# A nanobody against a NIPSNAP family protein

A glutamate sits on a helix of the NIPSNAP family protein from *Aetokthonos hydrillicola*, with a lysine next door and a glutamine one turn away. This polar patch is part of the site facing our binder, a 116-residue nanobody. All structures and outcomes here are model predictions, and none has been checked by experiment.

Target: MKYFATVWSNYDSNHTALLARFQNHTLQIWEKHGIRQAGFWTTLIGESNQQLTYMLAWDSMADREERWNAFLADPEWIAIRNETEKNGQLVRNISNSLLAPTAFSSVK

Starting nanobody: EVQLVESGGGLVQAGGSLGLSCSASGLTVSKHNNGWYRQAPGKQREFVARITPDGSTVYADTVKGRFTISRDNAKNTVYLQMNSLKPEDTAVYYCSSWRIGKGLYWGQGTLVTVSS

In silico complex, binder last:
């Protein structure tokens, strides 16, 4: 059974910089650790047009813990996070959920 | 079987230049992310540079402007050109290659020593 984590993030002043970091750095680093994304969305209608929503797929809770911790400790991630945030945070708040798909879900 | 083999390491004087090569077999470098990492004795492995399949590059702050990562798709080889070398660049340099669904591979390392 796969588990899905929905992550919502809010940020103040650097929506473009956050998206660029995902496109040019974070996704490639996630590939290194076998972290699979299931989609990224900006908000057209909702609480904020500064909100980024994305979903990650995991094989288990242990899988999530192992791979996410390896990502956080990755020297490339540490270098890129420090560089891109040396003048301030790109992400102010993160809200996340861990979800199980229903039997009728097209994404399982 | 996937193999990554680094070469080009050696002794060089501070201010000098050295080119490293990473020859790959069992994978196609143009379809992978490829990176260089280094580890000095008693220290943690650190990121040096990455080249993505679309050709874009990323560098650690400590090497920006001095080091250049590139690849030759016909030779299935990734390069690291190191200029303006400093004693702090002394380390074993490892190449790495990864792609979603294909795993993460490392070379055996090549030693670079920069003397003052």
């Amino acid at each position: 059974m796969k588990y899905f984590a929905t992550v919502w993030s809010n940020y103040d002043s650097n929506h473009t910089a956050l998206l660029a970091r995902f496109q040019n750095h974070t996704l490639q680093i996630w590939e290194k650790h076998g972290i699979r994304q299931a989609g990224f969305w900006t908000t057209l209608i909702g609480e904020s047009n500064q909100q980024l929503t994305y979903m990650l797929a995991w094989d288990s809770m242990a899988d999530r813990e192992e791979r996410w911790n390896a990502f956080l400790a990755d020297p490339e991630w540490i270098a890129i996070r420090n560089e891109t945030e040396k003048n301030g945070q790109l992400v102010r708040n993160i809200s996340n959920s861990l979800l199980a798909p229903t039997a009728f879900s097209s994404v399982k | 079987e996937v193999q990554l083999v680094e070469s080009g390491g050696g002794l060089v004087q501070a201010g000098g230049s050295l080119g490293l090569s990473c020859s790959a077999s069992g994978l196609t470098v143009s379809k992978h992310n490829n990176g260089w990492y280094r580890q000095a004795p008693g220290k943690q492995r650190e990121f040096v540079a990455r080249i993505t399949p679309d050709g874009s590059t990323v560098y650690a702050d400590t090497v920006k402007g001095r080091f250049t990562i590139s690849r030759d798709n016909a030779k299935n080889t990734v390069y690291l050109q190191m200029n303006s070398l400093k004693p702090e660049d002394t380390a074993v340099y490892y190449c790495s290659s990864w792609r979603i669904g294909k795993g993460l591979y490392w070379g055996q390392g090549t030693l670079v020593t920069v003397s003052s």

Numbering runs sequentially along each chain rather than by an antibody scheme. Each round is compared with the working design, the best one so far.

## Round 1: positions 33 and 100

Within the binder, changing asparagine 33 to leucine and isoleucine 100 to methionine lowers the predicted affinity. Asn33, in CDR1, lies against target Gln28 and hydrogen-bonds to Glu31, while Ile100, in CDR3, rests on target Glu31 and Gly34. The variant has no reliable pose. Leucine cannot make that hydrogen bond, but we cannot separate the two effects, and neither replacement is kept.

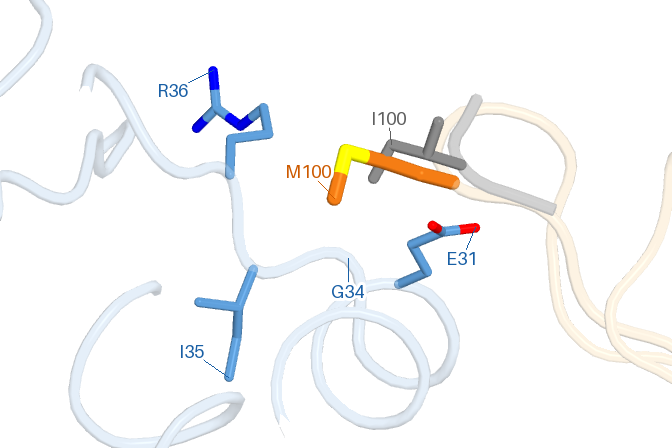
Isoleucine 100 to methionine, overlaid on the earlier pose near target Glu31 and Gly34, with the old side chain gray, the new one orange and target residues blue. These views use one predicted model apiece and draw its polar contacts as dashes; the text follows the consensus of the predictions, so the two can differ.

## Round 2: position 98

When tryptophan 98 to aspartate is introduced, predicted binding is greatly weakened. This CDR3 tryptophan covers target Glu31 and Lys32 and hydrogen-bonds to the backbone of Gln28. With aspartate, the model cannot place the binder confidently, probably because a broad ring gives way to a small negative charge near Glu31.

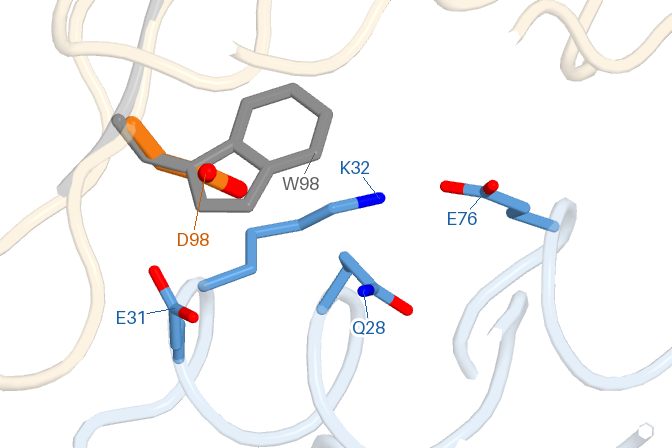
Tryptophan 98 to aspartate, overlaid on the earlier pose beside target Gln28, Glu31 and Lys32.

## Round 3: position 50

As far as predicted binding goes, arginine 50 to asparagine is highly detrimental. Arg50, in CDR2, forms a salt bridge with target Glu76, hydrogen-bonds to His25 and the Asn24 backbone, and leans on Gln28. Asparagine has neither the reach nor the charge for all that, which may be why no convincing pose emerges.

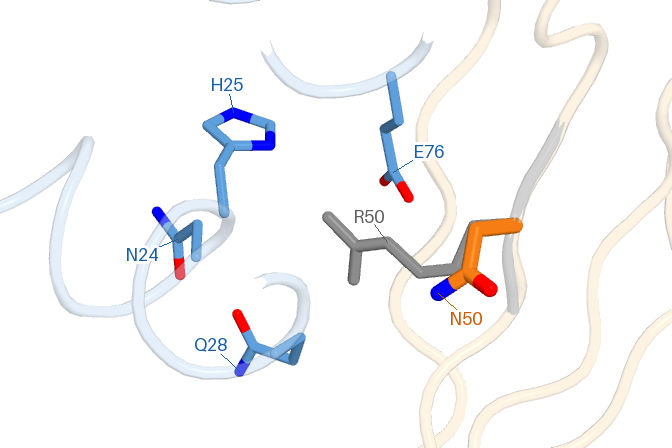
Arginine 50 to asparagine, overlaid on the earlier pose with target Asn24, His25, Gln28 and Glu76.

## Round 4: position 33

Changing the binder's asparagine 33 to tryptophan sharply decreases the computed affinity. The small amide fits against target Gln28 and bonds to Glu31, whereas the indole leaves the pose uncertain. It is probably too bulky and too nonpolar for this spot.

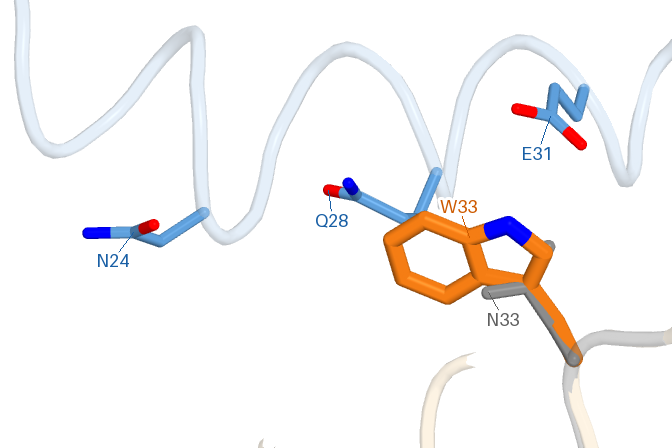
Asparagine 33 to tryptophan, overlaid on the earlier pose near target Asn24, Gln28 and Glu31.

## Round 5: position 100

With isoleucine 100 to threonine, modelled binding improves. Isoleucine only packs against target Glu31 and Gly34. Threonine gives up Gly34 but stays against Glu31 and hydrogen-bonds to it through both side chain and backbone. A hydroxyl seems a better neighbor for a carboxylate than hydrocarbon does, and Thr100 enters the working design.

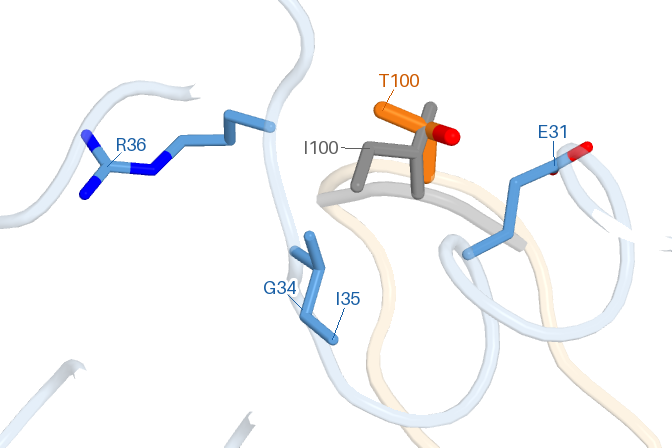
Isoleucine 100 to threonine, with target Glu31, Gly34, Ile35 and Arg36.

## Round 6: position 52

For predicted binding, threonine 52 to glutamate is very harmful. Thr52, in CDR2, only grazes target Gln28, yet the variant has no dependable pose. So faint a contact does not explain the loss, though there may be little room for a long, charged side chain.

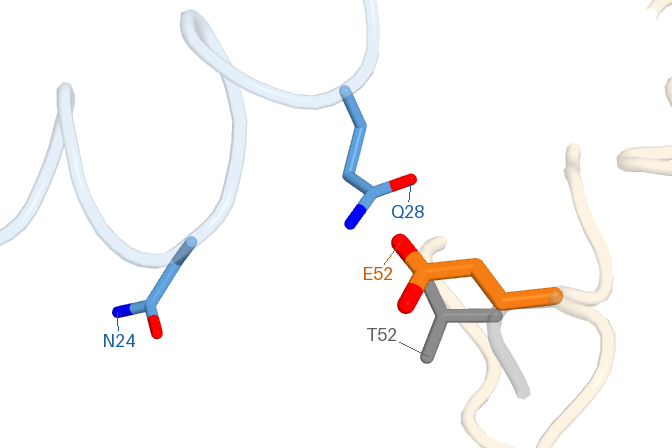
Threonine 52 to glutamate, near target Asn24 and Gln28.

## Round 7: position 50

The arginine 50 to tyrosine change greatly reduces the binder's expected affinity, and the pose becomes unreliable. Tyrosine offers bulk and a hydroxyl, but it cannot form the salt bridge to target Glu76. Taken with asparagine, this suggests the site wants arginine's charge and multiple hydrogen-bond donors.

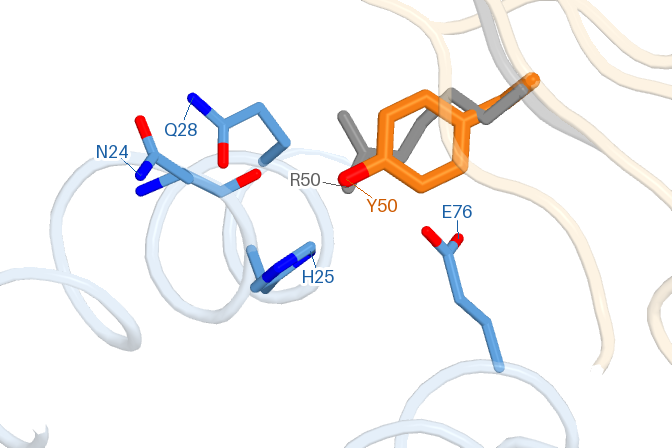
Arginine 50 to tyrosine, overlaid on the earlier pose with target Asn24, His25, Gln28 and Glu76.

## Round 8: position 99

When arginine 99 to tyrosine goes into the working design, predicted binding weakens. This CDR3 arginine just brushes target Glu31, and tyrosine makes no lasting contact. The neighboring Thr100 also loses its backbone hydrogen bond to Glu31, so Arg99 may help by positioning the loop or by supplying positive charge nearby.

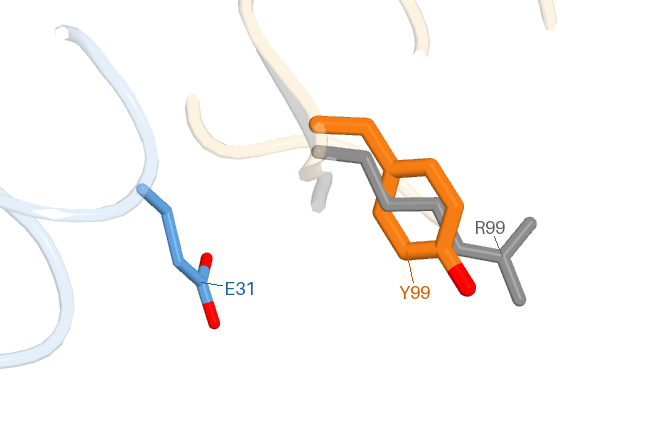
Arginine 99 to tyrosine, beside target Glu31.

## Round 9: position 104

As far as modelled binding goes, leucine 104 to lysine is detrimental. Leu104, in CDR3, packs against target Lys32, while the new lysine lies on Gln28 in a shifted pose, perhaps repelled by the like charge.

Binder Asn33 moves from target Gln28 to Asn24, and Arg50 gains a hydrogen bond to Gln28. In the framework, Tyr37 loses its bond to target Lys32 and settles against Glu76, and Phe47 leaves Pro75. Leucine stays.

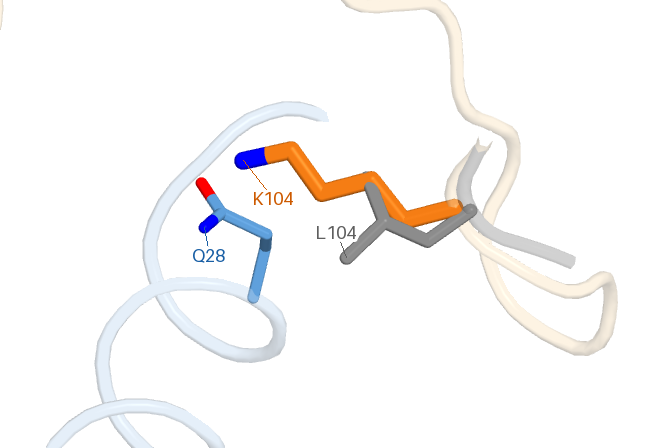
Leucine 104 to lysine beside target Gln28, with the old binder overlaid on the new pose.

## Round 10: position 98

Within the binder, tryptophan 98 to tyrosine increases the predicted affinity. The indole's contact with target Lys32 and its bond to the Gln28 backbone go, and the smaller ring lies across Leu27, Gln28 and Glu31. The pose shifts, and binder Asn33 trades its packing on target Gln28 for hydrogen bonds to Gln28 and the Asn24 backbone.

Binder Tyr37 and Phe47 change partners as they did in round 9, so those changes alone cannot explain the gain. The ring's fit and the new Asn33 bonds are likelier reasons. Tyr98 is carried forward.

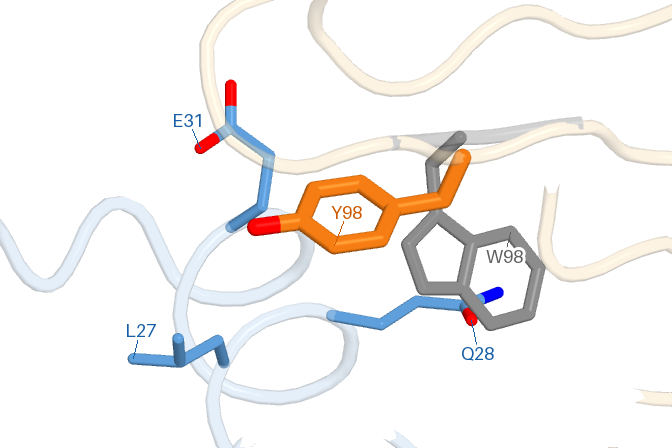
Tryptophan 98 to tyrosine against target Leu27, Gln28 and Glu31, with the old binder overlaid on the new pose.

## Round 11: position 104

Introducing leucine 104 to tyrosine leaves predicted binding essentially unchanged. Leucine by now touches target Gln28, Glu31 and Lys32, whereas tyrosine concentrates on Gln28, packing there and hydrogen-bonding to its side chain and backbone. Binder Tyr98 gains a bond to target Glu31 but loses Leu27, and Val58 reaches target Glu83. The exchanges apparently cancel, and leucine stays.

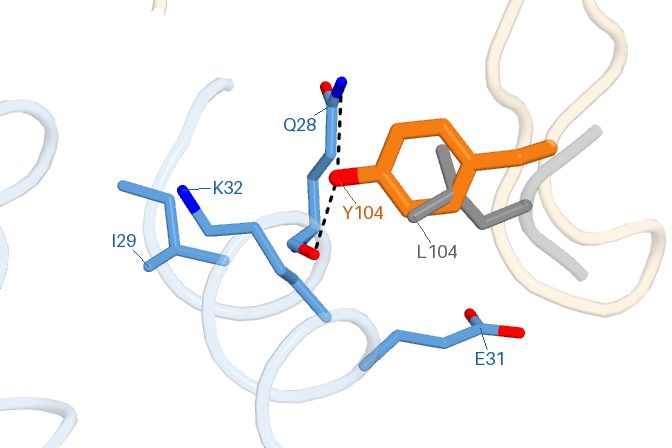
Leucine 104 to tyrosine, with target Gln28, Ile29, Glu31 and Lys32.

## Round 12: position 52

For computed binding, threonine 52 to lysine is strongly detrimental. Thr52 now rests on target Asn24, and with lysine the pose cannot be trusted. Since glutamate also fared badly, the trouble is probably length, or charge of either sign.

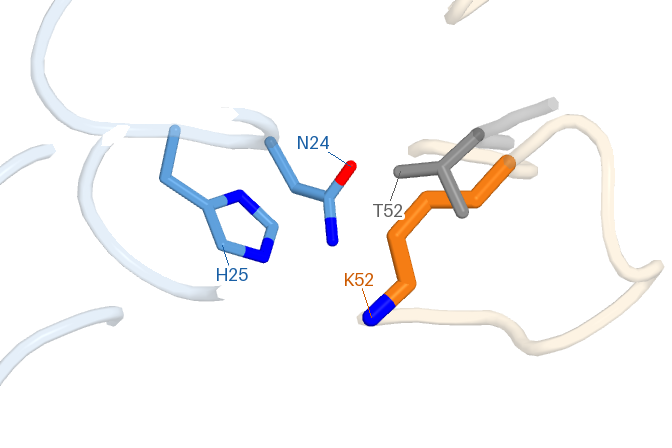
Threonine 52 to lysine, near target Asn24 and His25.

## Round 13: positions 50 and 52

Together, arginine 50 to phenylalanine and threonine 52 to tyrosine sharply lower the predicted affinity, leaving no credible pose. Phenylalanine cannot reproduce Arg50's hydrogen bonds to target His25 and Gln28 or its salt bridge to Glu76. Tyrosine puts a large ring where threonine meets target Asn24. Either could be responsible, though earlier rounds suggest that losing the arginine would suffice.

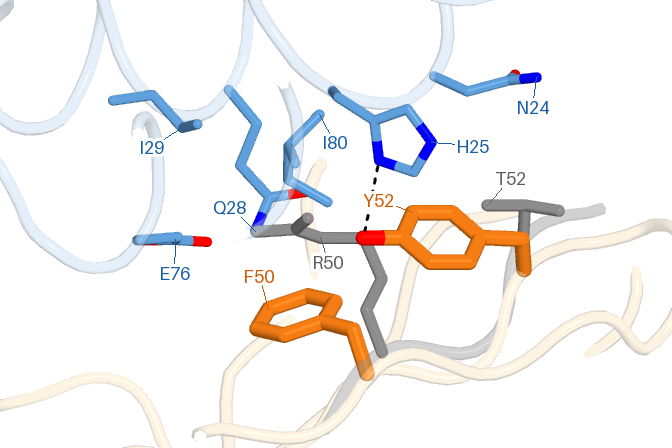
Arginine 50 to phenylalanine and threonine 52 to tyrosine, with target Asn24, His25, Gln28 and Glu76.

## Round 14: positions 54 and 98

When aspartate 54 to proline and tyrosine 98 to isoleucine are introduced, expected binding is much weaker and the pose is in doubt. Asp54, in CDR2, hardly reaches target Asn24, but proline could distort the loop. Isoleucine removes the ring that spans target Leu27, Gln28 and Glu31. The paired result cannot tell us which matters more.

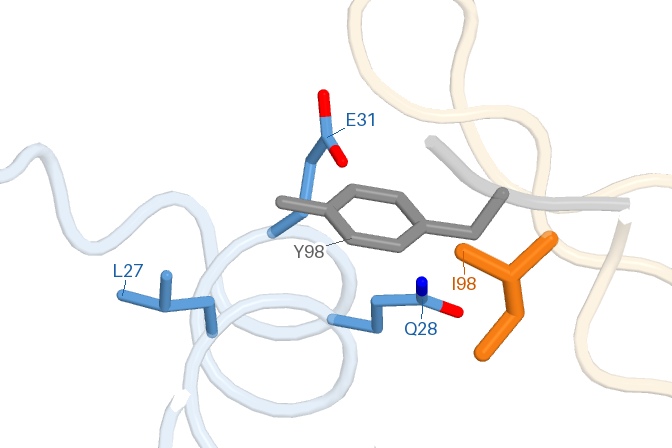
Tyrosine 98 to isoleucine, beside target Leu27, Gln28 and Glu31.

## Round 15: position 54

As far as predicted binding goes, aspartate 54 to serine is neutral. The marginal contact with target Asn24 fades at no evident cost, so the carboxylate seems to contribute little. The working design keeps Asp54.

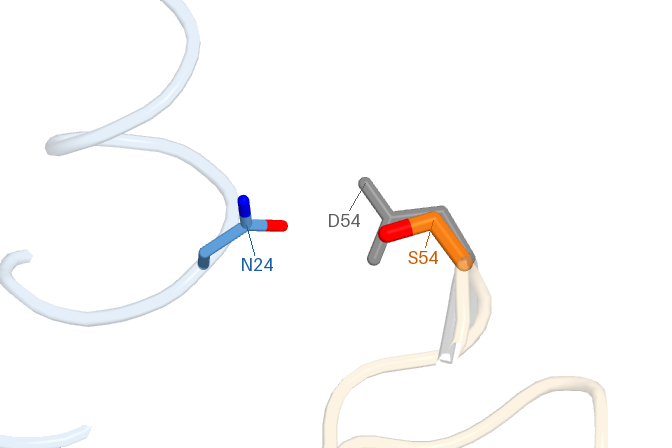
Aspartate 54 to serine, near target Asn24.

## Round 16: positions 52 and 58

Within the binder, threonine 52 to valine and valine 58 to methionine together raise the modelled affinity. Val52, much like threonine in shape, still packs on target Asn24. Further along CDR2, Met58 keeps valine's contacts with target His25 and Ile80 and extends to Glu83. Binder Asn33 also gains a hydrogen bond to the target's Gln23 backbone. Methionine's reach is a plausible contributor, but neither replacement is tested alone. Both are kept.

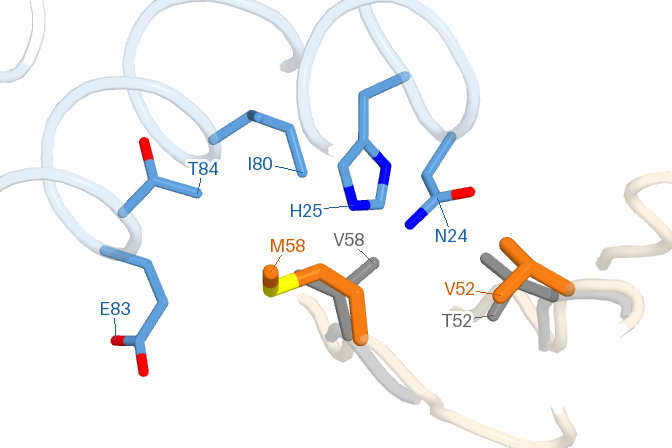
Threonine 52 to valine and valine 58 to methionine, with target Asn24, His25, Ile80 and Glu83.

## What the target asks of a binder

The best design overall carries Val52, Met58, Tyr98 and Thr100. It is predicted to bind far better than the starting nanobody, although its modelled interface is only moderately confident.

Final nanobody: EVQLVESGGGLVQAGGSLGLSCSASGLTVSKHNNGWYRQAPGKQREFVARIVPDGSTMYADTVKGRFTISRDNAKNTVYLQMNSLKPEDTAVYYCSSYRTGKGLYWGQGTLVTVSS

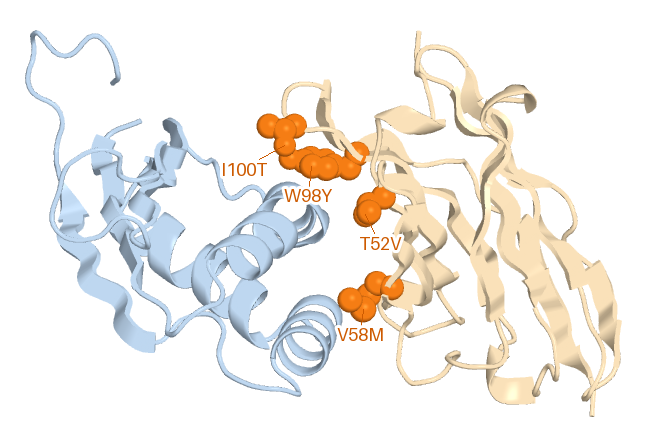
The final complex, with the target pale blue, the binder pale orange and the side chains that differ from the start as orange spheres.

The predictions favor arginine at binder position 50, linking target His25, Gln28 and Glu76, and a small polar asparagine at 33, bonding to Gln28 and the backbone of Gln23 and Asn24. They favor an aromatic ring at 98, with tyrosine ahead of tryptophan, over target Leu27, Gln28 and Glu31. A compact threonine or valine suits 52, and methionine fits at 58 against target His25, Ile80 and Glu83. Leucine and tyrosine serve about equally at 104.

Threonine is preferred to isoleucine at 100, though it is not among the main contacts in the final pose. The binder's framework also takes part, with Tyr37 and Phe47 on target Glu76 and Lys64 paired with target Glu83, but none of these is varied.

The models argue against replacing Arg50, and against a bulky ring at 33, long charged side chains at 52, aspartate at 98, tyrosine at 99 and lysine at 104.